# Minibinder variants against an LprI domain protein

The target was the lysozyme inhibitor LprI N-terminal domain-containing protein from Hyphomicrobiales.

Target sequence: MMRLKLAALALVAMAIATQADAASFDCSKARMPDEKAVCGHPGLSELDTQMAALWYSYKRFPFLMGANGVRWDDAHRFLADRRQCGANVACLRRVYQARISALKAGIRWGMQNYTRQ

Starting binder: SVEEVKKELEKLRKEAREIGKKYGKPEEVEAILSFADAFLENNIGSVSAAQLKRHLEILLDVVIND

All structures and binding effects here were computed, not measured, and may be mistaken.

## 1. D66->I

D66->I was predicted to leave the binder's hold much looser than in the starting design. D66, the binder's last residue, had rested against target R108 and formed a salt bridge with it. The variant could not be placed reliably on the target, so its contacts were unknown, but a hydrophobic side chain may have suited this charged spot poorly.

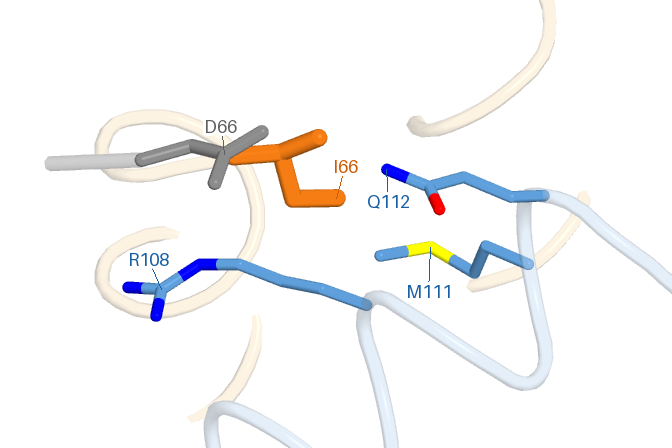
D66->I overlaid on the earlier pose near target R108, M111 and Q112, with the old side chain gray, the new one orange and target residues blue. Each close-up shows one of several predicted models, with close polar atoms joined by dashes; the description keeps to bonds found in a majority of the models.

## 2. H55->I and N65->W

For the H55->I, N65->W variant, predicted binding deteriorated sharply. In binder helix 3, H55 had contacted target A53 and Y56, while N65 had made a backbone hydrogen bond to target R108. No dependable binding arrangement emerged, and neither mutation could be blamed alone. The starting design remained the incumbent.

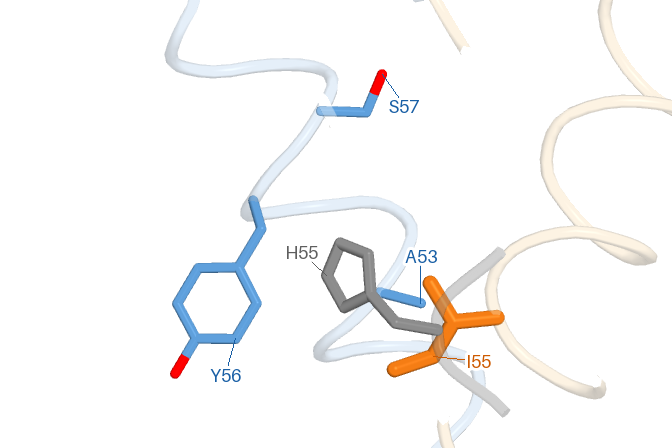
H55->I beside target A53, Y56 and S57.

## 3. L59->N

For this binder, L59->N greatly helped predicted binding, and the design became the incumbent. Leucine in helix 3 had simply leaned on target S57. Asparagine hydrogen-bonded to that serine and to the backbone of target A53, suggesting that its amide satisfied polar groups that leucine could not.

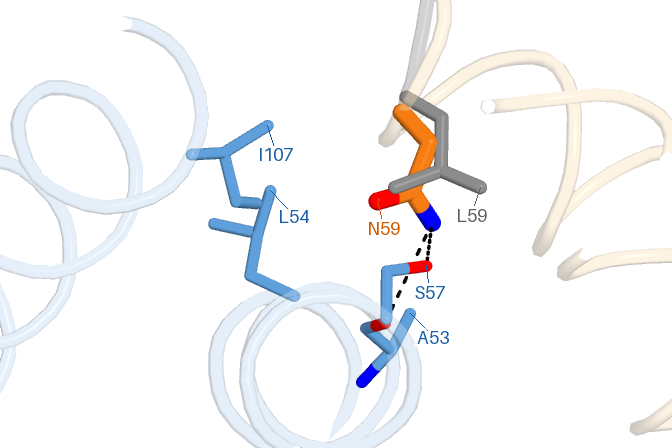
L59->N with target A53, L54, S57 and I107.

## 4. A31->I and N42->D

A31->I and N42->D in the binder strengthened modelled binding, and both were carried forward. In helix 2, A31 had only grazed target T115, whereas the larger isoleucine packed against target M111. Binder position 42 traded a hydrogen bond to target Y56 for marginal contact with target R60. The added hydrophobic packing was a plausible cause, though neither mutation was tested separately.

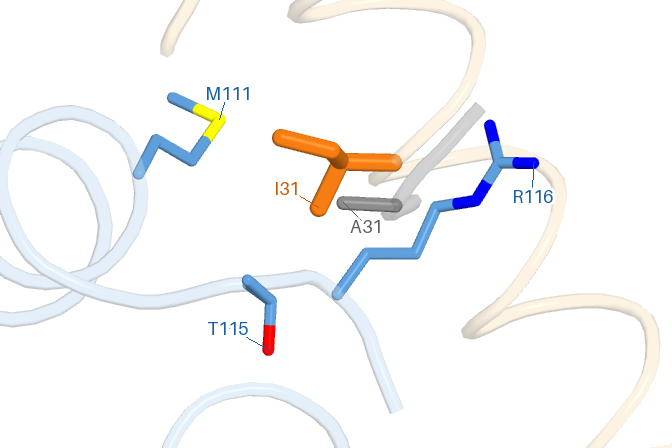
A31->I near target M111, T115 and R116.

## 5. V62->E

There was reason to expect that V62->E made binding far weaker than the incumbent's. Valine in helix 3 had nestled among target K104, I107 and R108, with a backbone hydrogen bond to R108. Glutamate kept the K104 contact and gained a salt bridge to R108 but lost the rest, and binder D61 lost its bridge to target K104. The new charge pair apparently could not replace compact nonpolar packing.

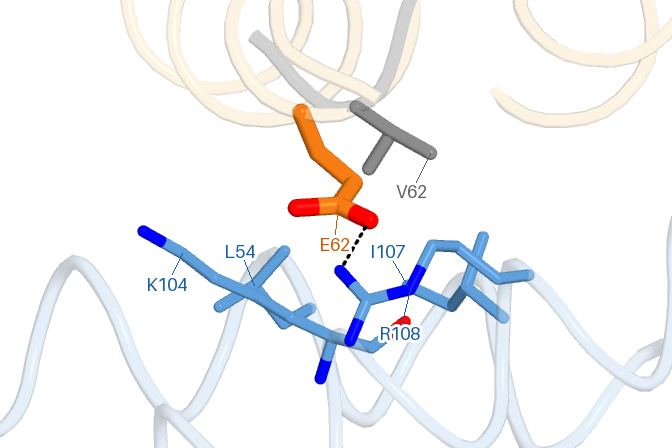
V62->E among target L54, K104, I107 and R108, with the old binder overlaid on the new pose.

## 6. D61->Q and V62->E

In our computational screen, D61->Q with V62->E was predicted to weaken binding greatly. Binder Q61 made no lasting contact in place of the salt bridge to target K104, and E62 again paired with target R108 while giving up I107. Removing the neighbouring negative charge did not rescue the glutamate, which again pointed to lost packing.

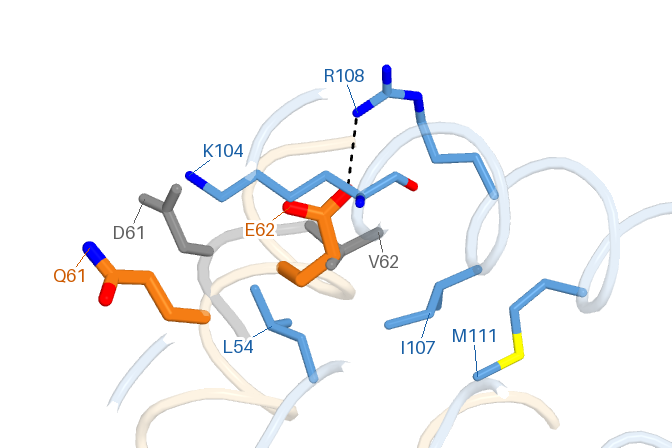
D61->Q and V62->E with target L54, K104, I107, R108 and M111.

## 7. H55->F

H55->F left the binder's computed hold tighter, and this design became the incumbent. Like histidine, phenylalanine lay against target A53 and Y56, where its nonpolar ring probably fitted better. Binder helix 2 also engaged target Y56 more fully, through new packing from A38 and a backbone hydrogen bond from F39.

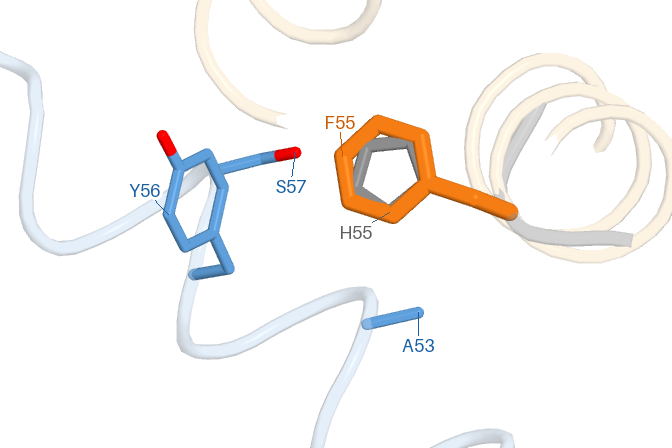
H55->F beside target A53, Y56 and S57.

## 8. N59->Y and D66->Y

For the N59->Y, D66->Y variant, modelled binding fell far below the incumbent's. Binder Y59 kept the hydrogen bond to the target A53 backbone and pressed against A53 and S57, but no longer hydrogen-bonded to S57. Binder Y66 touched target R108 without a salt bridge. The binder shifted, perhaps to accommodate the rings, and its I31, F39 and I58 lost interactions with target F61, Y56 and T49, respectively.

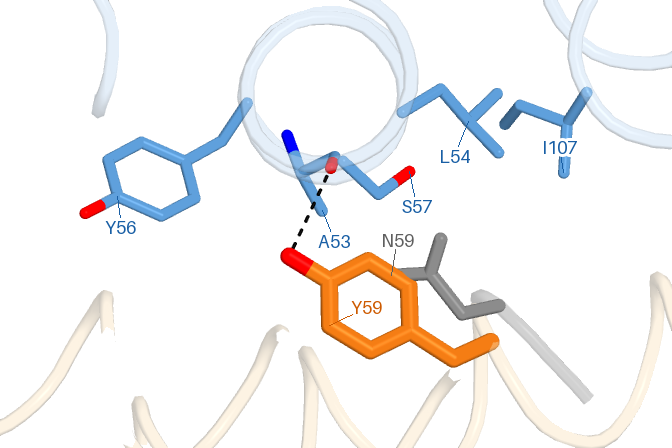
N59->Y with target A53, L54, Y56, S57 and I107.

## 9. N59->S

For this binder, N59->S was predicted to hinder binding. Serine only brushed target S57, and asparagine's hydrogen bonds to target A53 and S57 disappeared. Polarity alone seemed insufficient without the length to reach these partners.

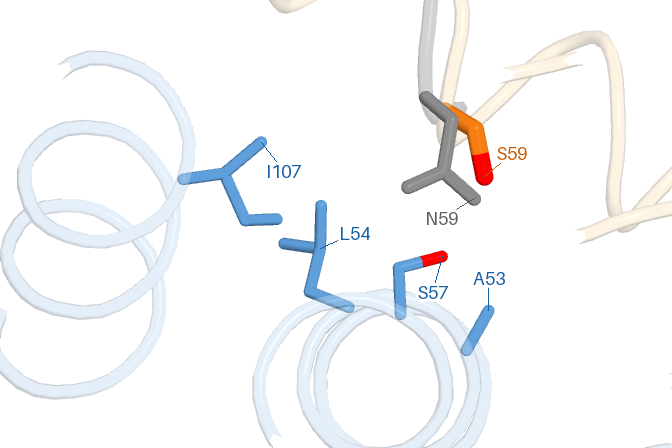
N59->S with target A53, L54, S57 and I107.

## 10. I58->H and D61->R

I58->H and D61->R in binder helix 3 weakened computed binding. Isoleucine had covered target T49, Q50, A53 and L54, whereas histidine reached only Q50 and A53. Arginine put a positive charge where aspartate had paired with target K104, and scarcely met target R108. Binder D66 also lost its hold on R108. Poorer packing, charge reversal or both could have been responsible.

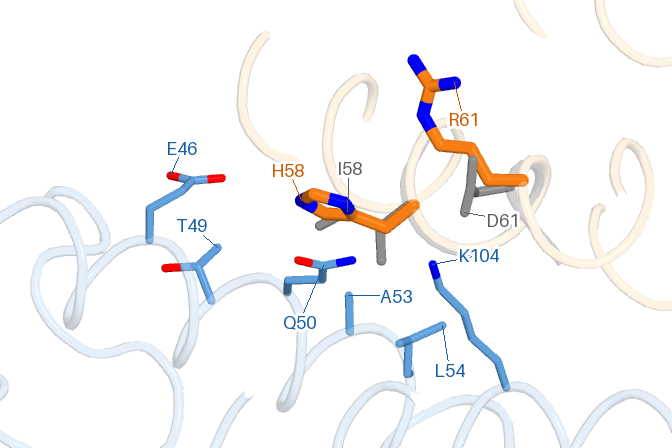
I58->H and D61->R with target E46, T49, Q50, A53, L54 and K104.

## 11. F55->Y

There was reason to expect much weaker binding from F55->Y. The ring stayed against target A53 and Y56 and added a hydrogen bond to target S57. Binder I32 gained contact with target M111, but binder I31, A38 and V62 lost packing against target F61, Y56 and K104, respectively. Accommodating the hydroxyl may have disturbed the wider fit.

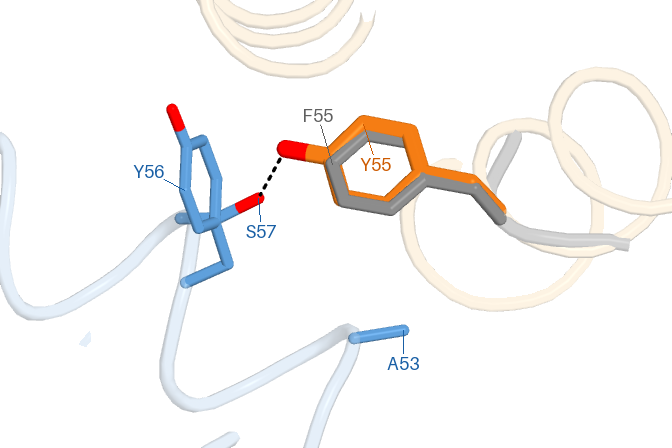
F55->Y beside target A53, Y56 and S57.

## 12. A38->S

In our computational screen, A38->S was predicted to leave binding about unchanged, so the incumbent stayed. Serine in helix 2 kept alanine's packing and backbone hydrogen bond with target Y56, although contact with target R60 lapsed. It was apparently small enough for the same space.

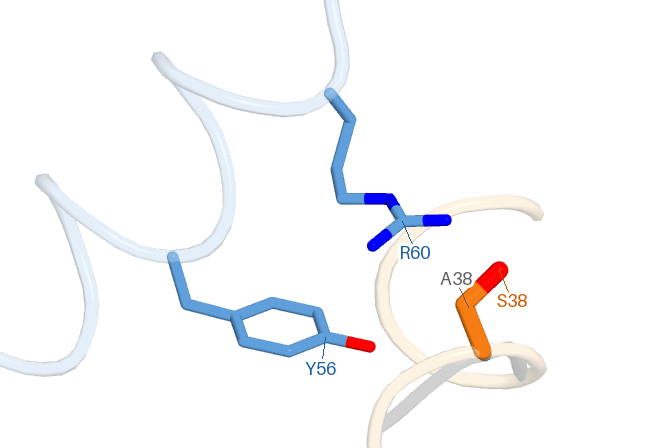
A38->S near target Y56 and R60.

## 13. F35->H and F39->R

Together, F35->H and F39->R left the predicted hold looser than the incumbent's. In helix 2, H35 retained packing against target S57, R60 and F61 and added hydrogen bonds to S57. Binder R39 still touched target Y56 but lost the backbone hydrogen bond. Elsewhere, binder I32 gained target M111, while A38 lost packing with target Y56 and D61 lost its salt bridge. The new polar bonds seemingly did not repay replacing both phenylalanines.

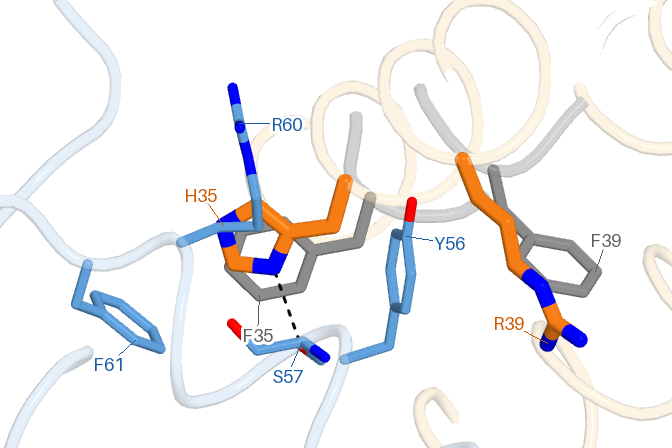
F35->H and F39->R with target Y56, S57, R60 and F61.

## 14. D66->E

For the D66->E variant, predicted binding persisted roughly unchanged, and the incumbent was kept. Glutamate lay against target R108 without aspartate's salt bridge, suggesting that this terminal bridge contributed little.

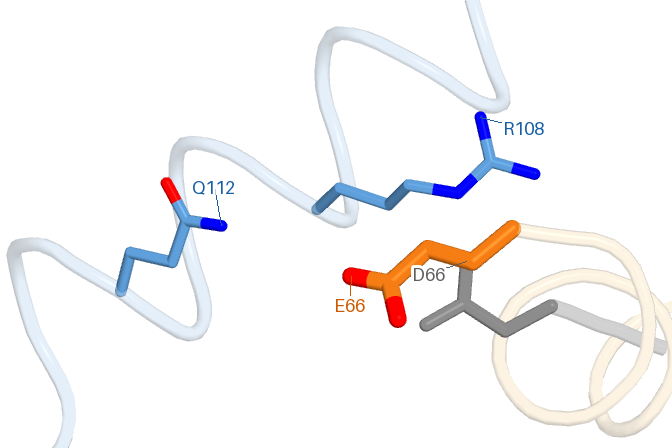
D66->E near target R108 and Q112.

## 15. A38->I

For this binder, A38->I severely hindered modelled binding. Isoleucine kept contact with target R60 but lost both the packing and the backbone hydrogen bond with target Y56. New contact between binder I32 and target M111 did not compensate. Unlike alanine or serine, the branched side chain was probably too bulky to let helix 2 approach Y56.

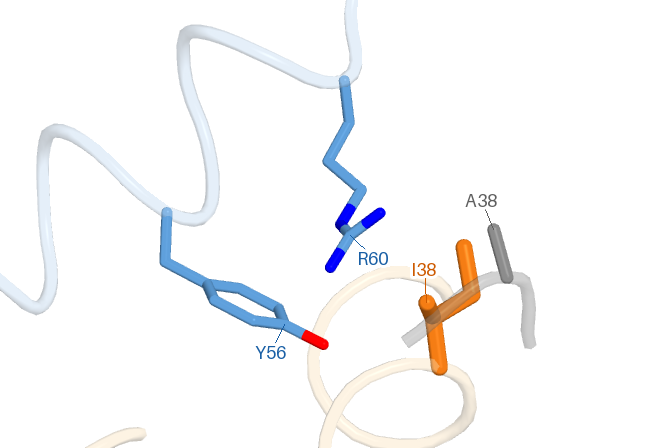
A38->I near target Y56 and R60.

## 16. R54->K

R54->K in binder helix 3 left computed binding about as it was and was not carried forward. Lysine preserved the salt bridge to target E46, and binder I32 picked up contact with target M111. Either positive side chain appeared adequate.

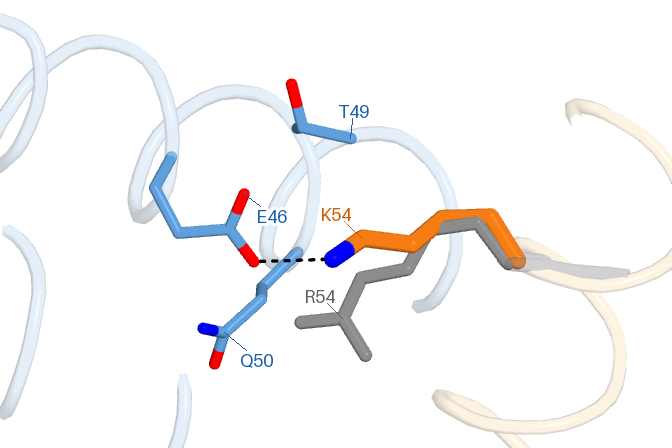
R54->K with target E46, T49 and Q50.

## 17. D66->Q

D66->Q was expected to make binding neither appreciably stronger nor weaker, and the incumbent stood. Neutral glutamine rested against target R108 without the salt bridge. Taken with the glutamate and isoleucine designs, this suggested that polarity mattered more than charge at the binder's terminus.

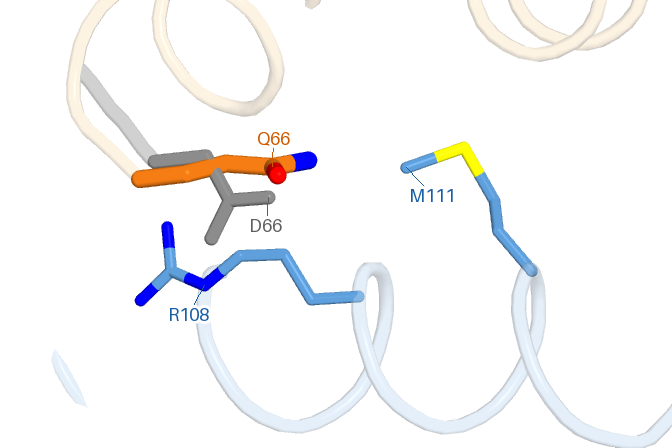
D66->Q near target R108 and M111.

## The final design

The best design overall carried A31->I, N42->D, H55->F and L59->N. It was predicted to bind far better than the start, with a confidently modelled interface in which binder D42 hydrogen-bonded to target Y56.

Final sequence: SVEEVKKELEKLRKEAREIGKKYGKPEEVEIILSFADAFLEDNIGSVSAAQLKRFLEINLDVVIND

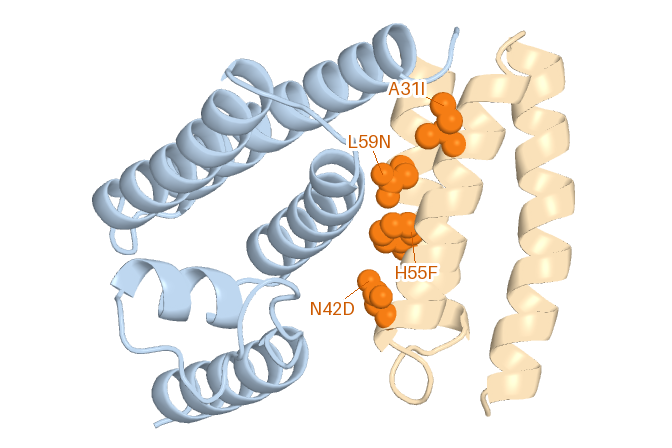
The final complex, with the target pale blue, the binder pale orange and side chains that differ from the start as orange spheres.

## What the target wanted

In binder helix 3, the predictions favoured asparagine at 59 to hydrogen-bond with target A53 and S57. Around it they favoured nonpolar side chains: phenylalanine at 55 against target A53 and Y56, and valine at 62 against target K104, I107 and R108. Arginine or lysine served at 54, opposite target E46, and aspartate, glutamate or glutamine served at the terminal position 66. In helix 2, position 38 needed a small side chain beside target Y56.

Evidence for other binder positions came only from paired mutations. It favoured hydrophobic I31, F35, F39 and I58, along with acidic D61 facing target K104.

The predictions argued against isoleucine at binder positions 38 and 66, tyrosine at 55, serine or leucine at 59, and glutamate at 62. They also disfavoured adding a hydrogen bond or salt bridge at the expense of the surrounding packing.